The target is a MoaD/ThiS family protein from a Candidatus Bathyarchaeota archaeon. Its site spans several strands and the adjoining loops, where aromatic and aliphatic side chains lie among charged groups and exposed backbone.

Target sequence: MEVYVKFFSSLARQAGRQRIMEFKEGITLADAVEDIFRTLKRGKLRLIDERSTLSYVKVFHNGKIADGKSVLRDGDETAFYPPISGG

The starting design is a 93-residue minibinder: DEPLRALKELYDAARTVADGNDTPASRERLIRAVFRVQRVVQGQPFEAVTFEGAAIVIEVPGHPPLVMSAEQLVEFAADLIEREQRALARAAQ

Predicted complex (target, then binder):
């Protein structure tokens, strides 16, 4: 199944604004987020912080506050925002 | 429609604060706009929306607080406006 993966703020500058990624049927959002950020790390993208997980980035699923236990469906959208920088 | 109007108000209120027009009135406007979007678009119960310094803190039961800057709320509103407009255009075909 295909999922639209959107990045905002500093994540967009590092990862691009959007890409389409394929996941197996029945994957949870939490597992997908791990796969997404693993893929970004293996590319030429440099992440500011190694803690690019659900506990670090803000995640929205189809425009709503994301639940890591949610099951992704074909055509779903995920959106990622970095933490607010302290300074 | 109601979701689109709520999102457009959020965009405008967040843009005002993000552009440096950060006053008690513009903060109150932004807080109200966030409450409206949470009710109309997110469909989740909410407890509070407050400012902590320049950050907007949104407390939703059962979730860690969502901490957003005004600029992130502009980006969020813009994205959801586009999503809502696509849904409306598809329905009109």

All structures and outcomes here are computed, with effects on binding estimated from models of the complex rather than measured. In each round a script edits the template, the best binder so far.

## Round 1: Positions 63, 80 and 83

Editing histidine 63 to valine, leucine 80 to isoleucine and arginine 83 to histidine is predicted to be strongly deleterious. In the template these residues meet the target's Ile65, Gly63 and Asn62, respectively, and Arg83 also forms a salt bridge with target Glu77. The variant cannot be placed reliably. A short, mostly neutral histidine probably cannot sustain that bridge, though any of the edits could be responsible.

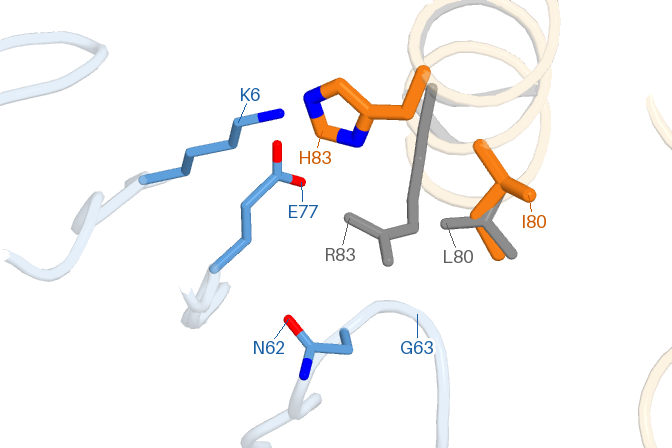
Arginine 83 to histidine and leucine 80 to isoleucine, overlaid on the template pose, with old side chains gray, new ones orange and target Lys6, Asn62, Gly63 and Glu77 blue. The close-ups each come from a single predicted structure, whose polar contacts are dashed; the discussion ignores those that don't recur across predictions.

## Round 2: Positions 55, 68 and 75

With alanine 55 to methionine, methionine 68 to leucine and glutamate 75 to glutamine, the design comes out far behind in the prediction. Originally Ala55 grazes target Ile84, Met68 rests on target Lys58, and Glu75 lies against target Phe8 while hydrogen bonding to the backbone and hydroxyl of target Ser9. No dependable complex emerges, perhaps because an amide accepts those bonds less well than a carboxylate.

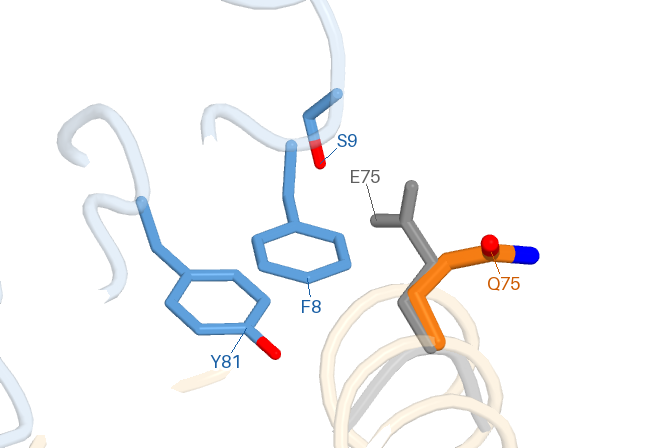
Glutamate 75 to glutamine, overlaid near target Phe8, Ser9 and Tyr81.

## Round 3: Positions 66, 83 and 86

Changing leucine 66 to valine, arginine 83 to glutamine and arginine 86 to lysine is predicted to be highly deleterious. The template's Leu66 covers target Lys58, Phe60 and Ile65, and both arginines pair with target Glu77. Shorter side chains and a lost charge could weaken both patches, but the new binding mode is too uncertain to tell.

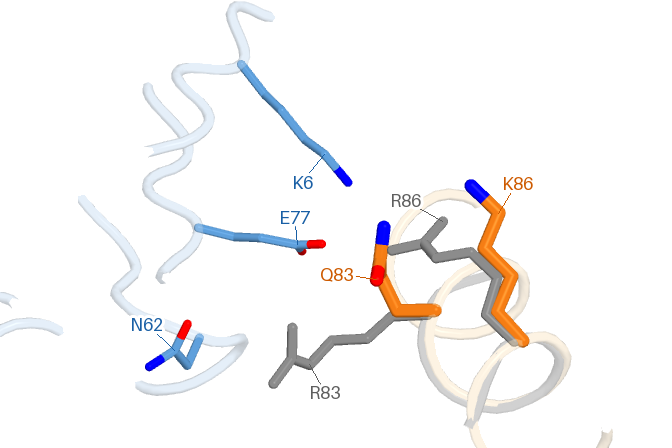
Arginine 83 to glutamine and arginine 86 to lysine, superimposed beside target Lys6, Asn62 and Glu77.

## Round 4: Positions 75 and 86

Glutamate 75 to lysine and arginine 86 to histidine put the design far behind in the prediction. No convincing arrangement is found. Lysine cannot accept the hydrogen bonds that target Ser9 offers glutamate, and histidine is a poor salt-bridge partner for target Glu77, so either edit may contribute.

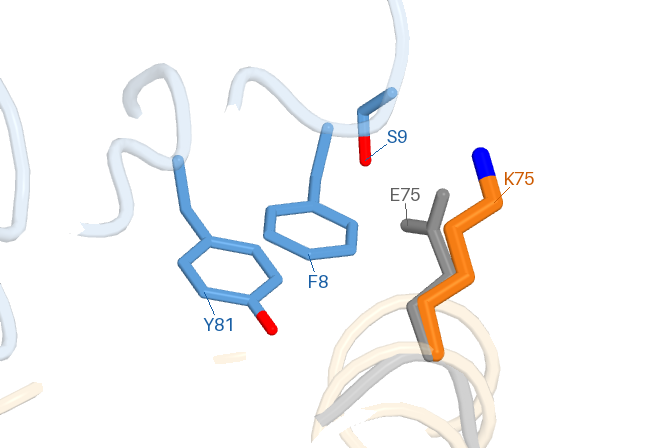
Glutamate 75 to lysine, overlaid beside target Phe8, Ser9 and Tyr81.

## Round 5: Positions 63 and 72

The pairing of histidine 63 to isoleucine with glutamine 72 to valine is predicted to be severely deleterious. In the template, His63 touches target Ile65, while Gln72 lies on target Tyr81 and hydrogen bonds to the target's Lys58 and Pro82 backbone. Valine's side chain can make neither bond, which may be why the variant has no well-defined placement.

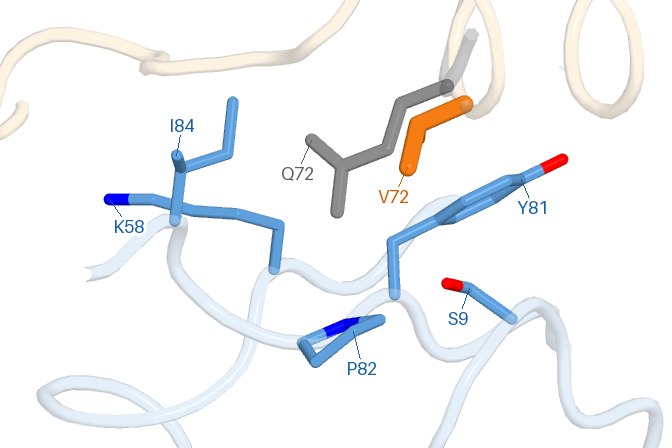
Glutamine 72 to valine, with target Ser9, Lys58, Tyr81, Pro82 and Ile84.

## Round 6: Positions 67 and 83

A variant carrying valine 67 to glutamate and arginine 83 to lysine falls far behind in the prediction. Position 67 keeps its backbone hydrogen bond to target Lys58, and Lys83 still pairs with target Glu77 but leaves target Asn62. The binder also loses Gln42's bond to target Ile65 and Leu80's contact with target Gly63, while its Asp79 nears the like-charged target Glu77. Charge alone may be insufficient at 83, although the new glutamate could also be at fault.

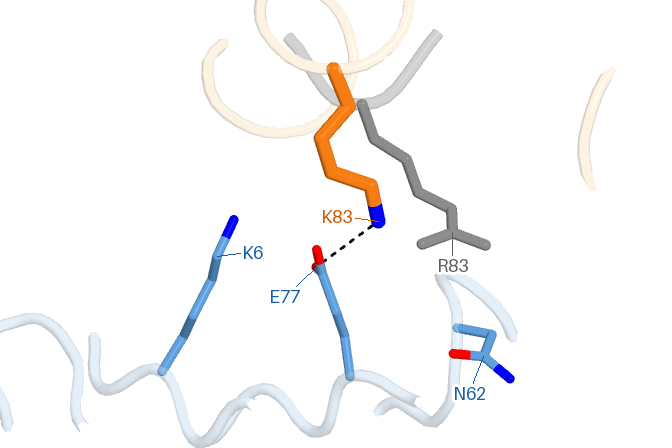
Arginine 83 to lysine, with target Lys6, Asn62 and Glu77.

## Round 7: Positions 72, 76 and 79

Together, glutamine 72 to leucine, phenylalanine 76 to histidine and aspartate 79 to isoleucine are predicted to be strongly deleterious. All lie on the binder's third helix, where Phe76 meets target Phe60 and Tyr81, and Asp79 forms a salt bridge with target Lys6. The modelled complex is unreliable, plausibly because two polar contacts become hydrophobic while a hydrophobic one becomes polar.

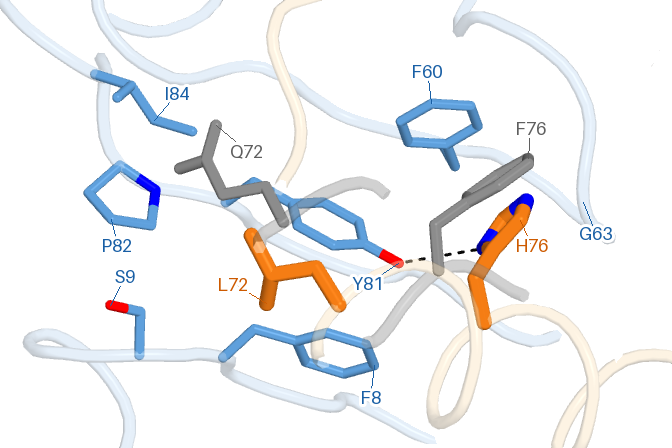
Phenylalanine 76 to histidine and glutamine 72 to leucine, with target residues including Phe60, Tyr81 and Pro82.

## Round 8: Positions 38, 42 and 75

The prediction places glutamine 38 to valine, glutamine 42 to aspartate and glutamate 75 to asparagine far behind the template. On the binder's second helix, Gln38 only brushes target Ile65, whereas Gln42 hydrogen bonds to the target backbone at Gly63 and Ile65. The variant's position is unresolved, but the shorter residues at 42 and 75 may fail to reach their partners.

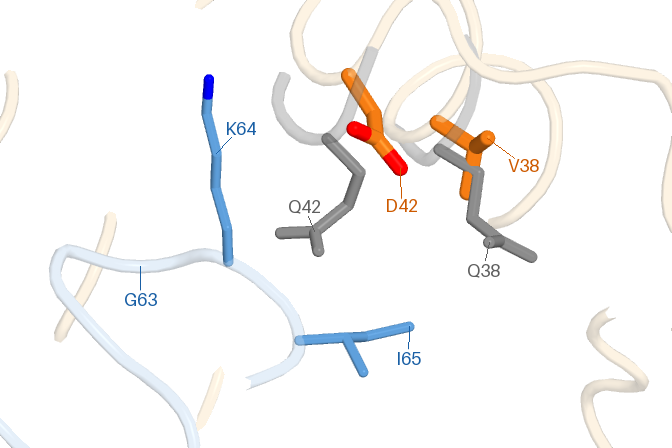
Glutamine 42 to aspartate and glutamine 38 to valine, superimposed near target Gly63, Lys64 and Ile65.

## Round 9: Positions 67, 72 and 79

Valine 67 to threonine, glutamine 72 to arginine and aspartate 79 to serine are jointly predicted to be very deleterious. With no trustworthy complex, only the old contacts offer clues. Arginine would bring positive charge toward target Lys58, and serine gives up the salt bridge to target Lys6. Threonine could in principle keep the backbone bond made by position 67.

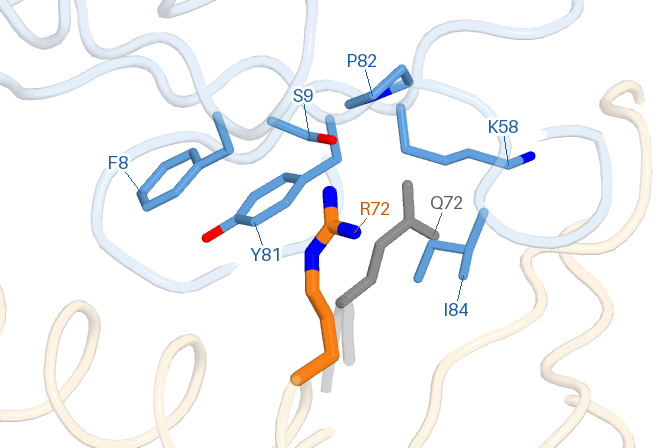
Glutamine 72 to arginine, with target residues including Lys58, Tyr81 and Pro82.

## Round 10: Positions 1, 54 and 68

With aspartate 1 to serine, alanine 54 to lysine and methionine 68 to phenylalanine, the design comes out ahead in the prediction. Positions 1 and 54 make no lasting target contact. On the third strand, Phe68 keeps methionine's contact with target Lys58 and adds target Phe60. The binder's Leu66 leaves that ring, and target Tyr81 loses its packing with binder Gln72 and its bond to the backbone of binder Phe76. Aromatic packing is a plausible, though not isolated, source of the gain. All three edits enter the template.

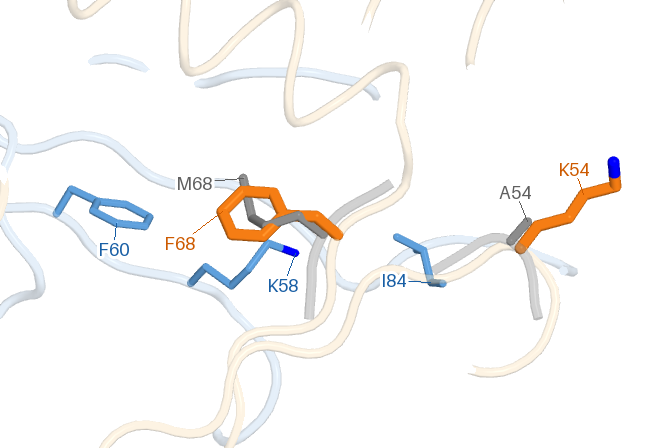
Methionine 68 to phenylalanine and alanine 54 to lysine, with target Lys58, Phe60 and Ile84.

## Round 11: Positions 68, 72 and 80

Editing phenylalanine 68 to glutamate, glutamine 72 to valine and leucine 80 to threonine is predicted to be highly deleterious. The edits remove the ring against target Phe60, the hydrogen bonds to target Lys58 and Pro82, and the leucine over target Gly63. The binder finds no clear position, suggesting that any attraction between Glu68 and target Lys58 is too little compensation.

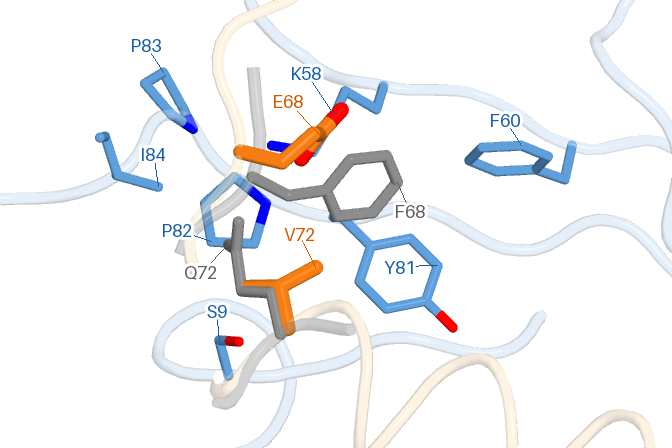
Phenylalanine 68 to glutamate and glutamine 72 to valine, overlaid near target Lys58, Phe60, Tyr81 and Pro82.

## Round 12: Positions 6 and 80

Alanine 6 to valine with leucine 80 to asparagine is predicted to be neutral, and neither is kept. Binder position 6 has no steady target contact, and Asn80 only skims target Gly63, where leucine packs. The binder's Arg83 loses a backbone hydrogen bond to target Asn62 present in the current template, and binder Asp79 and Arg83 approach like charges on target Glu77 and Lys6, respectively. Close packing at 80 thus appears dispensable.

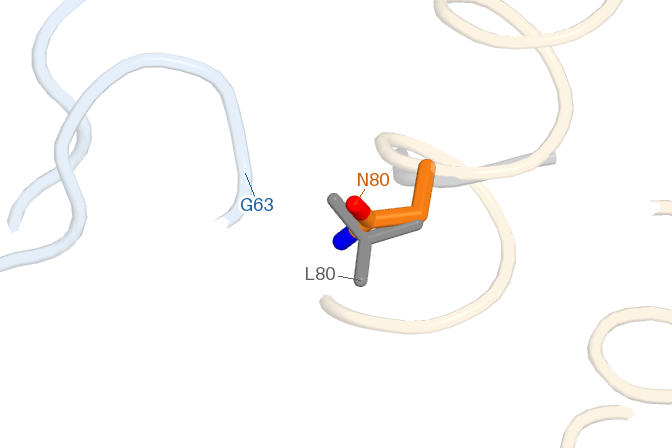
Leucine 80 to asparagine, with target Gly63.

## Round 13: Positions 66, 68 and 75

Leucine 66 to methionine, phenylalanine 68 to histidine and glutamate 75 to methionine leave the design far behind in the prediction. Its contacts cannot be read with confidence. The first two edits may disturb the hydrophobic cover over target Lys58, Phe60 and Ile65, while methionine is ill suited to replace glutamate's bonds to target Ser9.

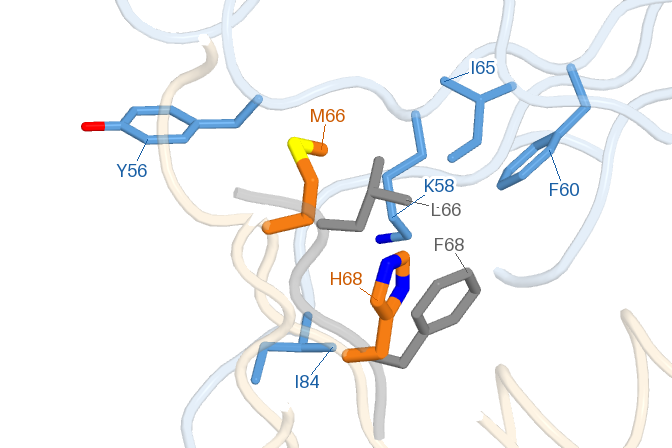
Leucine 66 to methionine and phenylalanine 68 to histidine, superimposed near target Tyr56, Lys58, Phe60, Ile65 and Ile84.

## Round 14: Positions 69, 83 and 86

The combination of serine 69 to phenylalanine, arginine 83 to phenylalanine and arginine 86 to lysine is predicted to be severely deleterious. The template's Ser69 scarcely reaches target Ile84, whereas Arg83 bonds to target Asn62 and Glu77 in ways phenylalanine cannot. That loss, or the added bulk at 69, may explain why no credible complex results.

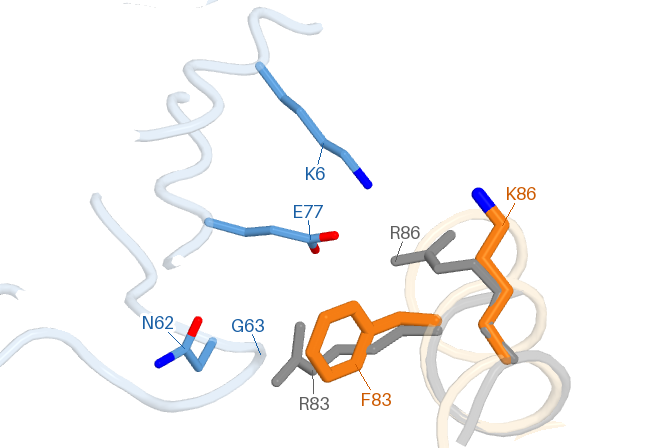
Arginine 83 to phenylalanine and arginine 86 to lysine, overlaid beside target Lys6, Asn62, Gly63 and Glu77.

## Round 15: Positions 15 and 85

After arginine 15 to glutamine and glutamine 85 to alanine, the design comes out about level in the prediction. Neither helical position consistently touches the target before or after, which fits the result. The template is unchanged.

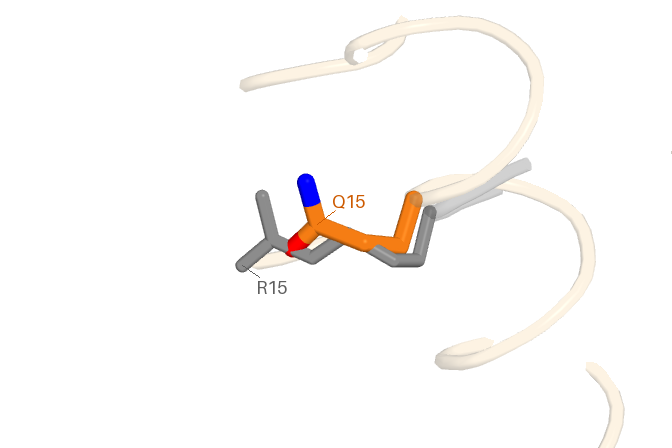
Arginine 15 to glutamine, with no target residue near enough to draw.

## Round 16: Positions 38 and 52

Glutamine 38 to glycine with glutamate 52 to lysine is predicted to be beneficial, and both are carried forward. Position 38 gives up its faint contact with target Ile65, and position 52 has no steady contact in either form. However, binder Gln42 and Phe46 now settle against that isoleucine, and the backbone of binder Val41 hydrogen bonds to target Lys64. Removing a side chain may let the second helix sit closer, although the charge reversal could also contribute.

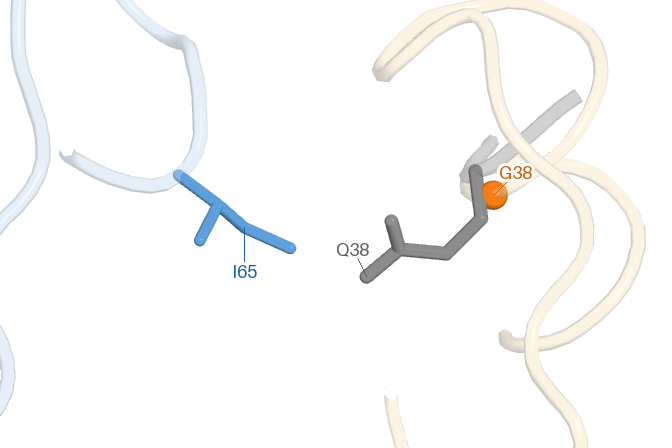
Glutamine 38 to glycine, with target Ile65.

## Round 17: Positions 8, 16 and 80

Changing lysine 8 to arginine, threonine 16 to leucine and leucine 80 to asparagine is predicted to be neutral, so the template stands. The first two edits lie on the first helix and make no persistent target contact. Asn80 again loosens the contact with target Gly63, with the same shifts at binder Asp79 and Arg83 as in round 12.

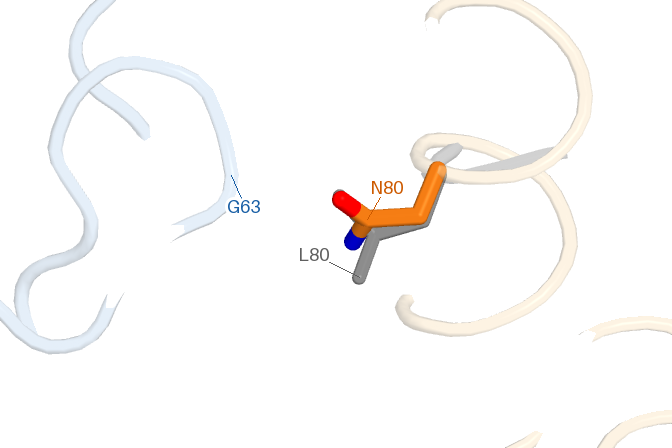
Leucine 80 to asparagine, beside target Gly63.

## Round 18: Positions 55 and 83

A design with alanine 55 to glutamine and arginine 83 to tyrosine comes out far behind in the prediction. Binder Gln55 and Gln72 gain packing against target Ile84. Tyr83 rests on target Asn62 and Glu77 but lacks arginine's hydrogen bond and salt bridge. Extra packing seemingly fails to replace the charged interaction, though the two edits are not separated.

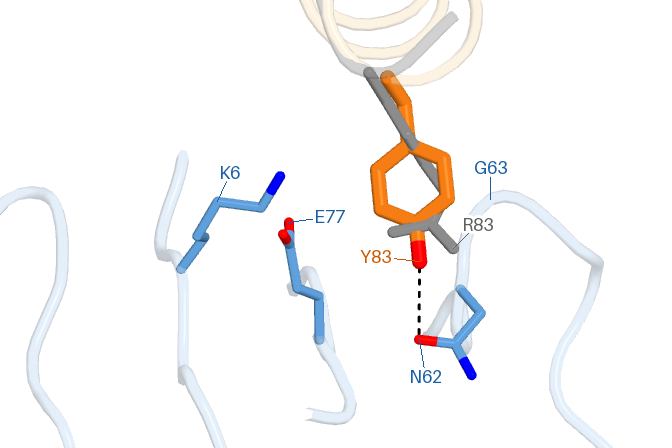
Arginine 83 to tyrosine, with target Lys6, Asn62, Gly63 and Glu77.

## What the predictions favor

The best design overall is that of round 16, which comes out ahead of the start and has a confidently predicted interface. It carries aspartate 1 to serine, glutamine 38 to glycine, glutamate 52 to lysine, alanine 54 to lysine and methionine 68 to phenylalanine.

Final sequence: SEPLRALKELYDAARTVADGNDTPASRERLIRAVFRVGRVVQGQPFEAVTFKGKAIVIEVPGHPPLVFSAEQLVEFAADLIEREQRALARAAQ

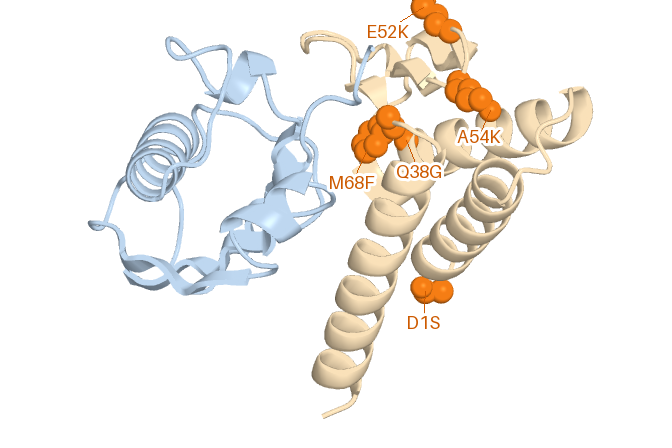
The final complex, with the target pale blue, the binder pale orange and side chains that differ from the start as orange spheres.

The predictions favor a hydrophobic center, with binder Phe68 and Phe76 against target Phe60, and binder Phe46, Val60, His63 and Leu66 gathered around target Ile65. Glycine at binder position 38 may help this patch close.

Around that center they favor closely matched polar partners. Binder Gln42 bonds to the target backbone at Gly63 and Ile65, binder Gln72 to target Lys58 and Pro82, and the backbone of binder Val67 to the same lysine. Along the binder's third helix, acidic residues at 75 and 79 meet target Ser9 and Lys6, and arginines at 83 and 86 meet target Glu77. Position 80 accepts either leucine or asparagine.

The predictions argue against replacing binder Gln72, Glu75, Asp79 or Arg83, and against polar residues at 68 or 76. Even designs with conservative swaps at 75 or 83 fall far behind. Because these edits all come in combinations, the evidence supports preserving the network as a whole more firmly than any single contact.